YdhG-like domain-containing protein, from Mucilaginibacter

Target sequence: MSAKKVKFETVDEYISAFPQTIRETLEKVRHTIQKTAPDALETISYQIPAFTYGRVMLYFAAYKNHYSLTIPHPGKVLETFKDELSVYDISKSTIRFPIDHPFPFDLLASISRFRMEECREK
Starting binder sequence: GNKTFKELLTPEQYKQVKDFIEKPDGLDIDEFELTDEQFRQAIEEMKAKYPDAKVFDEVLKQQ

A model of the two together, with the target as the first chain:
Amino acid sequence: MSAKKVKFETVDEYISAFPQTIRETLEKVRHTIQKTAPDALETISYQIPAFTYGRVMLYFAAYKNHYSLTIPHPGKVLETFKDELSVYDISKSTIRFPIDHPFPFDLLASISRFRMEECREK
Amino acid sequence: GNKTFKELLTPEQYKQVKDFIEKPDGLDIDEFELTDEQFRQAIEEMKAKYPDAKVFDEVLKQQ
């Protein structure tokens, strides 16, 4: 049987699969990262939006009740932003942002800027 | 709808996929919620990275 199906090749395609309010937040997340990491490349990896610079800088996604930001190791994002992140649920390398709360775009910008610099360094 | 790797894999397959992916890539595969096609495509990508790993071929055969 032909798999008719949802395979995402672009971040545009991924975002388009969500309801309007979620799409608006995902676009702002995307734009925040683009602005603070202008040299990073946007792609789809493991069917999830990602930004790369030599290696994966971060993944971002939306699920039923939260947005996720995943920061692959090595890196010091979780340690560096420990105080700012203390209110969020964190599992291994993933920060979860509840959908029913305002997304912290200023914090995202700070994280993205810091992580871009990590990826720029060896 | 969307399913997790734990829902889509046998316990042994789940352990093997987790061992291959989480440590080297820094990913948290428990966070991933994918459609069946997204899952297949993600497994294909993992297979390409770890071509000697038997588990990915086993998972794809079950499709």

Every structure and every binding outcome described here comes from computation; none has been measured.

## Variant 1: Met46Phe

This swap in the binder's helix 2 makes for a far poorer predicted binder, so the starting design remains the best design so far. Met46 lies against the target's Tyr46, and Phe46 still does. What disappears is a hydrogen bond from the binder's Asp25, in helix 1, to that same tyrosine. The stiffer, bulkier ring may fit less easily than methionine's flexible chain, but the contacts alone do not account for so large a drop.

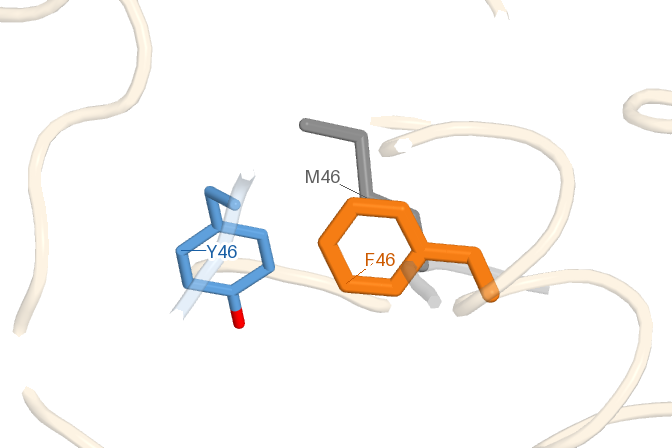
Close-up of Met46Phe beside the target's Tyr46, with the old side chain in gray, the new one in orange and the target residue in blue. The close-ups each come from a single predicted structure, whose polar contacts are dashed; the text counts only contacts that most of the models share.

## Variant 2: Gln38Asp and Glu45Asp

Two helix 2 swaps are made together, and the pair ranks far lower; neither is kept. In the best design so far, Gln38 rests against the target's Phe8 and Gln47, while Glu45 touches Ser45 and Tyr46 and hydrogen-bonds to both. With the two aspartates, the model finds no dependable placement for the binder. Both new side chains are shorter, which probably costs reach, but the test cannot say which swap does the damage.

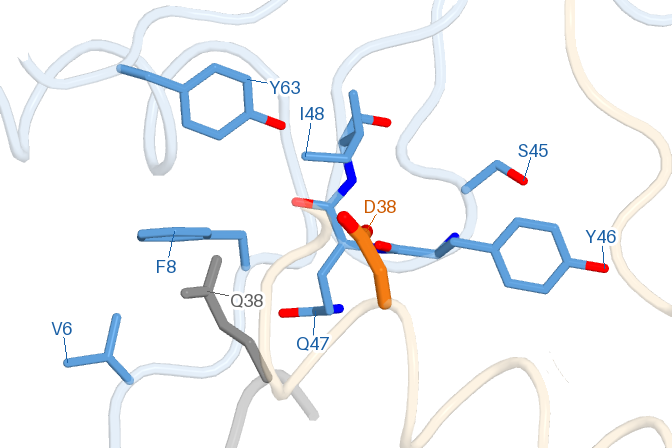
Close-up of Gln38Asp, the variant laid onto the earlier design's pose, near the target's Phe8 and Gln47.

## Variant 3: Glu31Val and Phe32Tyr

With both loop swaps in place, the design is expected to be a much weaker binder, and the best design so far stands. Glu31 begins with a salt bridge to the target's Arg96 and hydrogen bonds to His66 and Ser68, plus a backbone hydrogen bond to Tyr63. Phe32 sits against Tyr46 and Ile48. Valine cannot replace the lost charge, and tyrosine brings a polar hydroxyl to a largely nonpolar contact. Either could contribute to the loss of a reliable pose; this pair does not separate them.

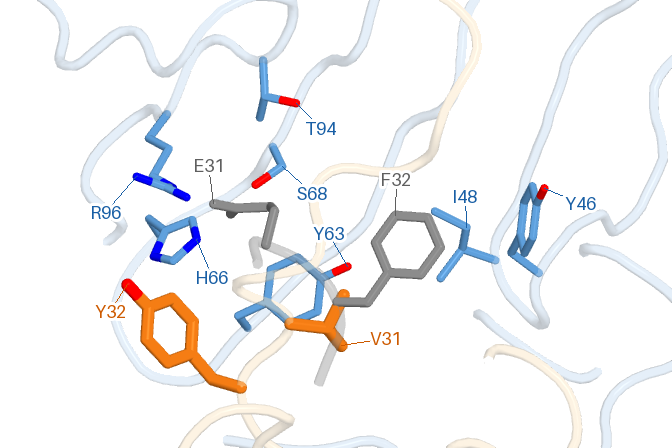
Close-up of Glu31Val and Phe32Tyr among the target's Tyr46, Ile48, His66 and Arg96.

## Variant 4: Glu22Tyr

Predicted binding is improved by this helix 1 swap, and Tyr22 is carried forward in a new best design so far. Glu22 pairs with the target's Lys92 through a salt bridge; Tyr22 gives that up and lies against His73 instead. Nearby, Gly26 gains a backbone-to-backbone hydrogen bond with His73, and Phe32 reaches Tyr59. Glu31 exchanges its hydrogen bonds to His66 and Ser68 for one to Ser91. The likely benefit is contact between two aromatic side chains, enough to outweigh the lost charge pair.

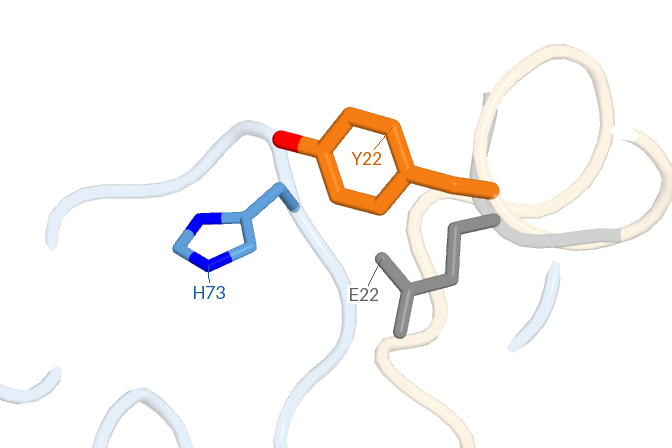
Close-up of Glu22Tyr beside the target's His73, with the old binder laid onto the new pose.

## Variant 5: Asp28Ser

Swapping this loop residue gives a design that is predicted to bind far more weakly, and Asp28 is retained. In the best design so far, Asp28 touches the target's Lys92 and forms a salt bridge with it. Serine is small and uncharged, so it cannot make that pairing, and the modelled binder no longer has a trustworthy position on the target. Loss of the negative charge is the simplest explanation.

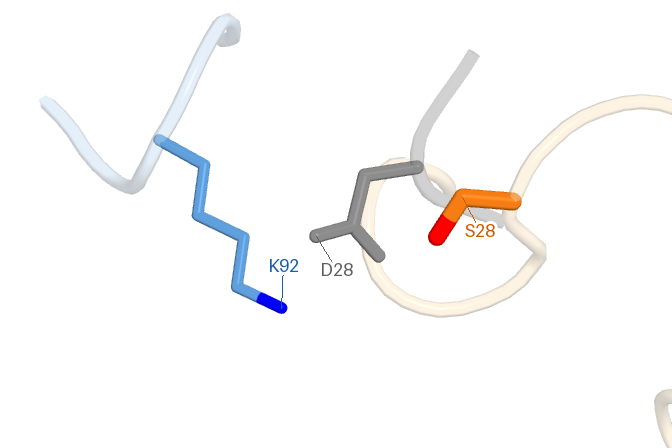
Close-up of Asp28Ser near the target's Lys92.

## Variant 6: Ala42Val

The larger helix 2 side chain leaves predicted binding reduced, and Ala42 stays. Val42 keeps the alanine's contact with the target's Tyr46 and adds one with Gln47. Elsewhere the exchange is mixed: Glu31 now hydrogen-bonds to Ser93 rather than Ser91, while Tyr22 loses His73 and Glu45 loses its hydrogen bond to the backbone of Tyr46. The extra bulk may gain a local contact at the expense of the surrounding fit.

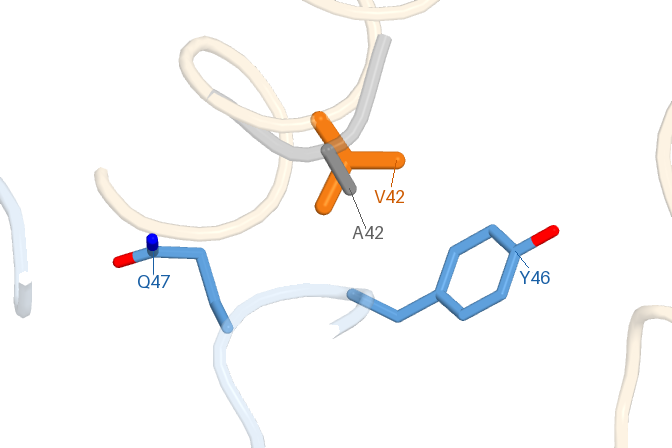
Close-up of Ala42Val beside the target's Tyr46 and Gln47.

## Variant 7: Ala42Gly

Here the same position is made smaller, and the variant ranks far lower; the best design so far is unchanged. Ala42 offers a small nonpolar surface to the target's Tyr46. Glycine has no side chain to offer, and the model loses a dependable pose. Taken with the valine result, this suggests that alanine's size suits the spot, with little room for change either way.

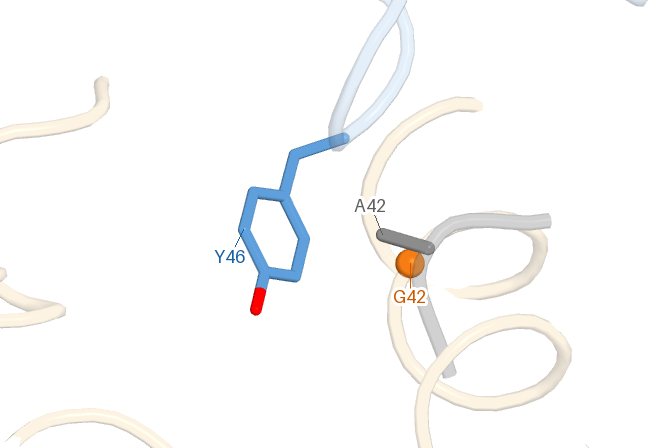
Close-up of Ala42Gly beside the target's Tyr46.

## Variant 8: Glu37Asp and Gln38Tyr

These neighboring helix 2 swaps together yield a much poorer predicted binder, and both are dropped. Glu37 lies along the target's Lys5. Gln38 touches Phe8 and Gln47 and hydrogen-bonds to the backbone of Gln47. The variant has no clear binding position to compare. Tyrosine's bulk may be hard to fit where glutamine sits, but the shorter Asp37 is present too, so the blame cannot be assigned.

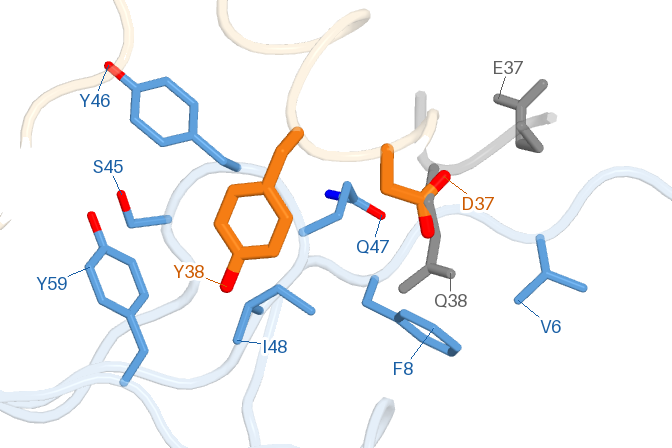
Close-up of Gln38Tyr and Glu37Asp, the variant laid onto the earlier design's pose, near the target's Phe8 and Gln47.

## Variant 9: Phe32Arg

Replacing this loop phenylalanine with arginine is expected to weaken binding greatly, and Phe32 stays. Its ring contacts the target's Tyr46, Ile48, Tyr59 and Thr70, a mostly nonpolar and aromatic group. Arginine brings a long, positively charged chain to the same place, and the predicted complex loses its definition. A charge that is costly to bury is a reasonable explanation.

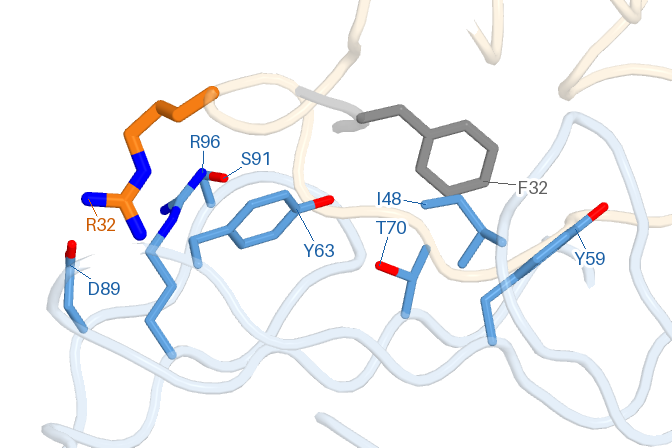
Close-up of Phe32Arg, the variant laid onto the earlier design's pose, near the target's Ile48, Tyr59 and Thr70.

## Variant 10: Phe32Tyr

This time tyrosine is tested at position 32 by itself, and it ranks far lower than the best design so far, which is kept. The swap preserves the aromatic ring and adds only a hydroxyl, yet the model again gives no reliable pose against the target's Tyr46, Ile48, Tyr59 and Thr70. The added polarity seems poorly suited to this contact. The result also shows that Phe32Tyr is harmful without any change at Glu31, whose own swap remains untested alone.

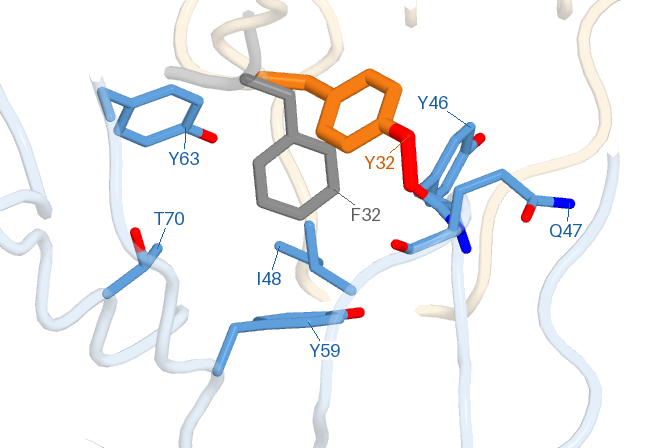
Close-up of Phe32Tyr among the target's Tyr46, Ile48, Tyr59 and Thr70.

## Variant 11: Gly26Leu

Adding a side chain at this loop position makes the design a far weaker predicted binder, so Gly26 is kept. The glycine shares a backbone-to-backbone hydrogen bond with the target's His73. Leu26 loses it and has only a slight contact with Pro72. Tyr22 also comes away from His73, Glu37 from Lys5, and Lys49 loses its hydrogen bond to Tyr46. Leucine's bulk probably prevents the close approach that glycine allows.

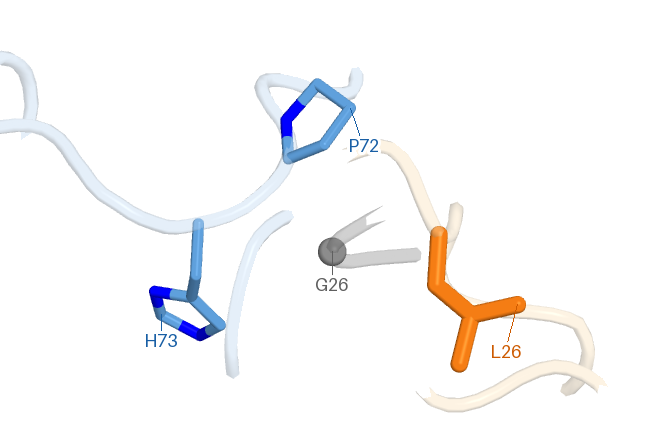
Close-up of Gly26Leu near the target's Pro72 and His73.

## Variant 12: Glu45Phe

Predicted binding is sharply reduced by this helix 2 swap, and Glu45 remains in the best design so far. Glu45 touches the target's Ser45 and Tyr46 and hydrogen-bonds to the backbone of Tyr46. Phe45 retains only the contact with Tyr46. Other contacts go as well: the backbone hydrogen bond from Glu33 to Tyr63, Leu34 against Ile48, and Gln38 against Phe8. An aromatic ring can meet the tyrosine, but it cannot supply glutamate's hydrogen bond, a likely part of the loss.

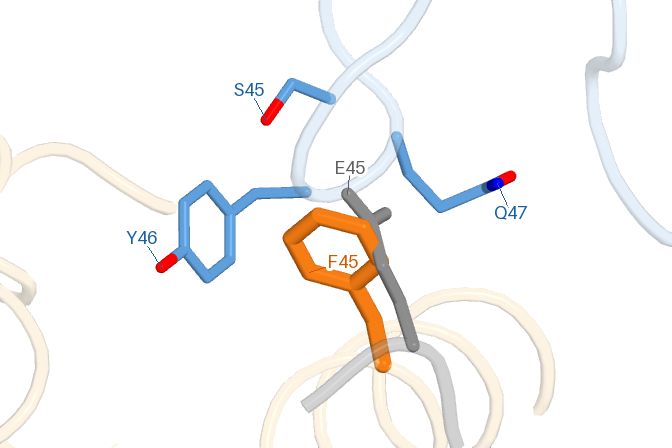
Close-up of Glu45Phe near the target's Ser45, Tyr46 and Gln47.

## Variant 13: Lys18Ser

For this helix 1 swap, predicted binding is essentially unchanged, and the best design so far keeps Lys18. The lysine lies close to the target's Lys92, placing two positive charges near each other. Ser18 removes that clash but makes no lasting contact of its own. The repulsion therefore appears to cost little here.

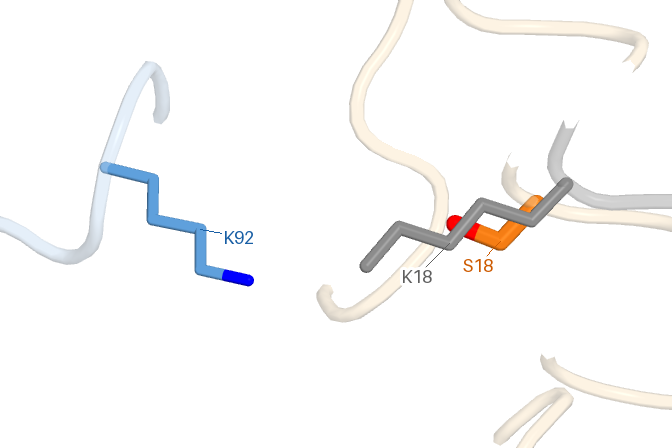
Close-up of Lys18Ser near the target's Lys92.

## Variant 14: Asp28His

Histidine in this loop gives a poorer predicted binder, and Asp28 is retained once more. The salt bridge to the target's Lys92 is gone. His28 instead touches Pro72, His73 and Ser93, while Tyr22 and Gly26 lose their contacts with His73 and Asp25 loses its hydrogen bond to Tyr46. Glu31 gains one to the backbone of Thr94. Histidine finds neighbors, but it does not replace the aspartate's negative charge, which probably matters beside a lysine.

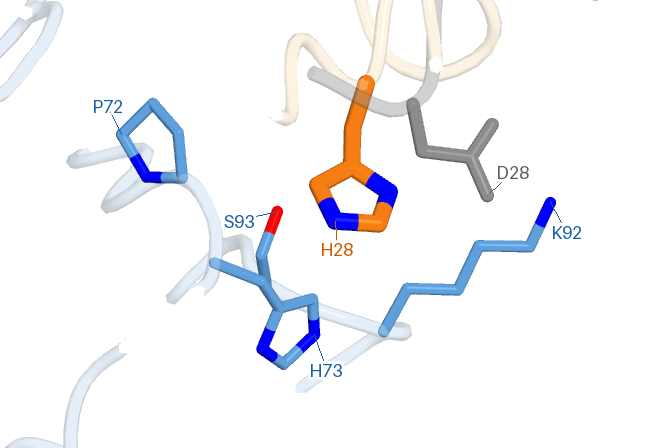
Close-up of Asp28His near the target's Pro72, His73, Lys92 and Ser93.

## Variant 15: Asp28Ser and Glu37Phe

Combining the loop swap with one in helix 2 ranks lower than the best design so far, and neither change is adopted. Ser28 loses the salt bridge to the target's Lys92 and just grazes Ser93. Phe37 extends Glu37's contact with Lys5 to Val6 and Lys7, but Tyr22 leaves His73. The drop is smaller than for Asp28Ser alone, so Phe37 may offset part of the loss through its larger nonpolar surface. Its effect alone is unknown.

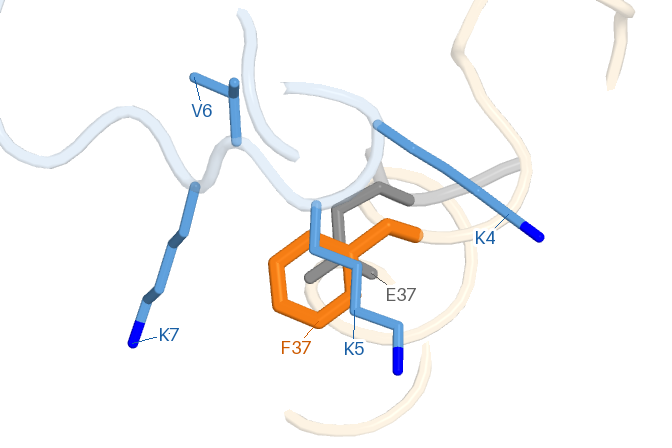
Close-up of Glu37Phe beside the target's Lys5, Val6 and Lys7.

## Variant 16: Pro24Gln

This swap near the end of helix 1 is predicted to make the design bind more tightly, and Gln24 joins Tyr22 in the new best design so far. Neither the proline nor the glutamine has a lasting contact with the target, and no other contact change stands out. The interface therefore does not explain the improvement.

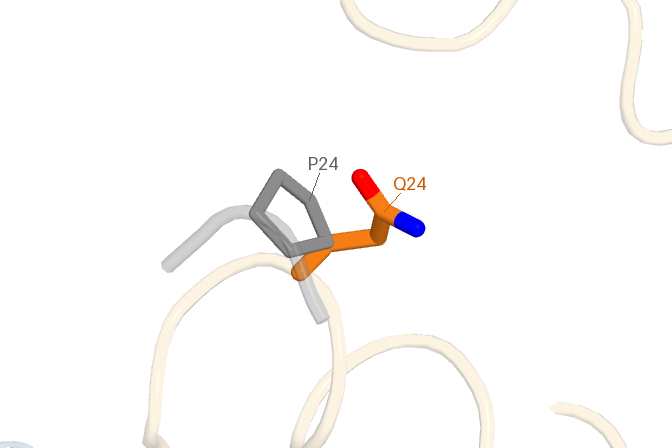
Close-up of Pro24Gln, with no target residue near enough to be drawn.

## Variant 17: Glu37Tyr

Tyrosine at this helix 2 position ranks about level with the best design so far, which keeps Glu37. The glutamate already touches the target's Lys5 and Val6; Tyr37 holds both and adds Lys7. Its larger surface gives up an opposite charge near the lysines, and those effects may roughly cancel.

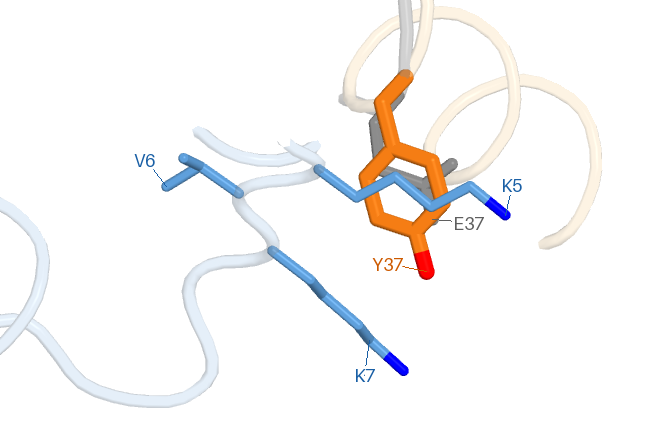
Close-up of Glu37Tyr beside the target's Lys5, Val6 and Lys7.

## Variant 18: Ile29Phe and Glu37Tyr

The same helix 2 tyrosine is now joined by a loop swap, and the pair is a far better predicted binder. Both changes are carried forward. Tyr37 again spans the target's Lys5, Val6 and Lys7, while Phe29, like Ile29, has no lasting target contact. Around it, Asp30 gains a salt bridge with Lys92, Asp28 touches that lysine, and Glu31 meets Ser91; Glu31 loses a hydrogen bond to Thr94 and Phe32 its contact with Tyr46. Since Glu37Tyr alone changes little, the gain appears to need Phe29, either by itself or in combination. How Phe29 helps is not clear from the contacts.

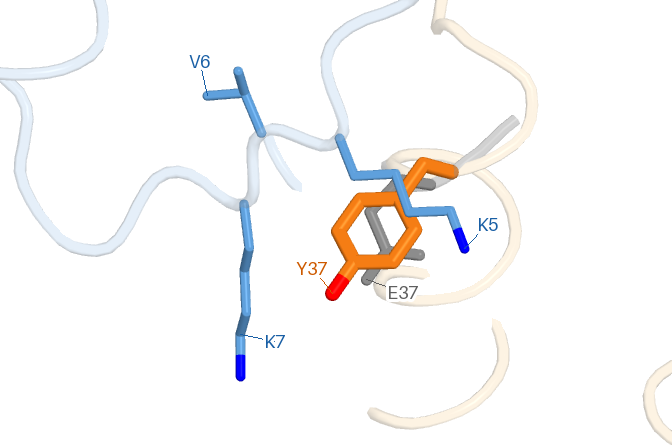
Close-up of Glu37Tyr, from the variant that also carries Ile29Phe, beside the target's Lys5, Val6 and Lys7.

## Variant 19: Leu27Thr and Met46Phe

This pair, one swap in the loop and one in helix 2, is expected to bind far more weakly, and both are rejected. Thr27 keeps Leu27's contacts with the target's Tyr46 and Tyr59 and adds a hydrogen bond to Tyr59. Phe46 still meets Tyr46. However, Asp28 and Asp30 lose their contacts with Lys92, including the Asp30 salt bridge. That lost charge pairing may contribute. Met46Phe also does badly alone in the starting design, but the share due to Leu27Thr remains unknown.

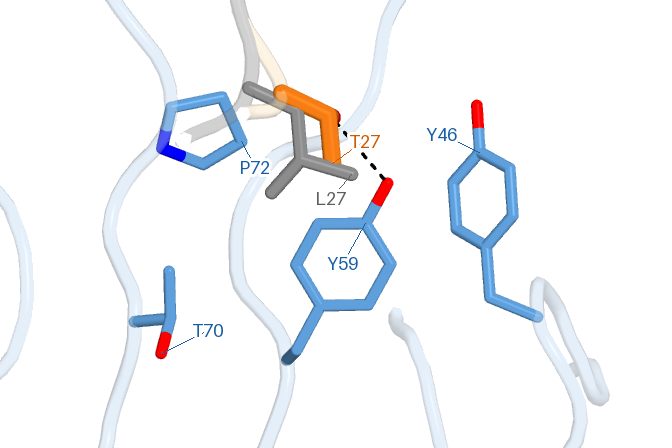
Close-up of Leu27Thr near the target's Tyr46, Tyr59, Thr70 and Pro72.

## The final design

The overall best is the design from variant 18, with four swaps from the start: Glu22Tyr, Pro24Gln, Ile29Phe and Glu37Tyr. It ranks far higher than the starting design in predicted binding.

Final binder sequence: GNKTFKELLTPEQYKQVKDFIYKQDGLDFDEFELTDYQFRQAIEEMKAKYPDAKVFDEVLKQQ

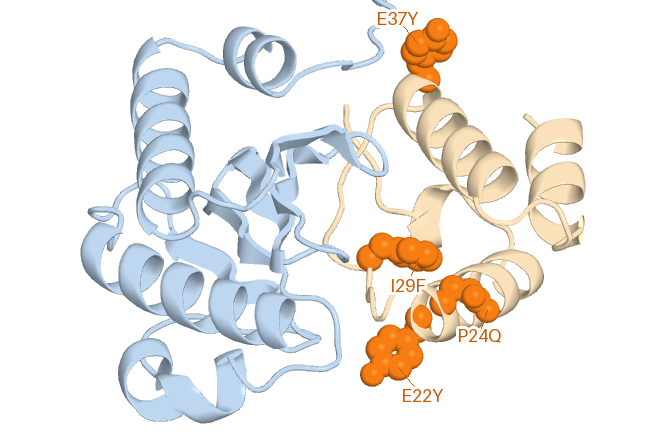
The whole final complex, with the target in pale blue, the binder in pale orange and the side chains that differ from the start as orange spheres.

## What this target wants from a binder

The predictions favor a nonpolar aromatic side chain at binder position 32, facing the target's Ile48, Tyr59 and Thr70. Phenylalanine serves there; tyrosine and arginine both fail alone. Around the target's Tyr46, they favor Met46, a small Ala42 and a hydrogen-bonding Glu45. Phenylalanine is a poor choice at 46 or 45, as is either glycine or valine at 42.

Near Lys92, negative charge is worth keeping. Asp28 outranks serine and histidine, and Asp30 forms the salt bridge in the final design. Beside His73, tyrosine at 22 is favored over glutamate, and glycine at 26 over leucine.

Tyr37 suits the stretch from Lys5 to Lys7, but its large gain comes only with Phe29, which has not been tested alone. Gln24 also helps without touching the target, so contacts are not the whole story. Position 18 tolerates serine with little change.

Some positions remain open. Gln38, Glu31 and Leu27 have been changed only alongside other residues, so keeping them is the cautious choice rather than a proven need.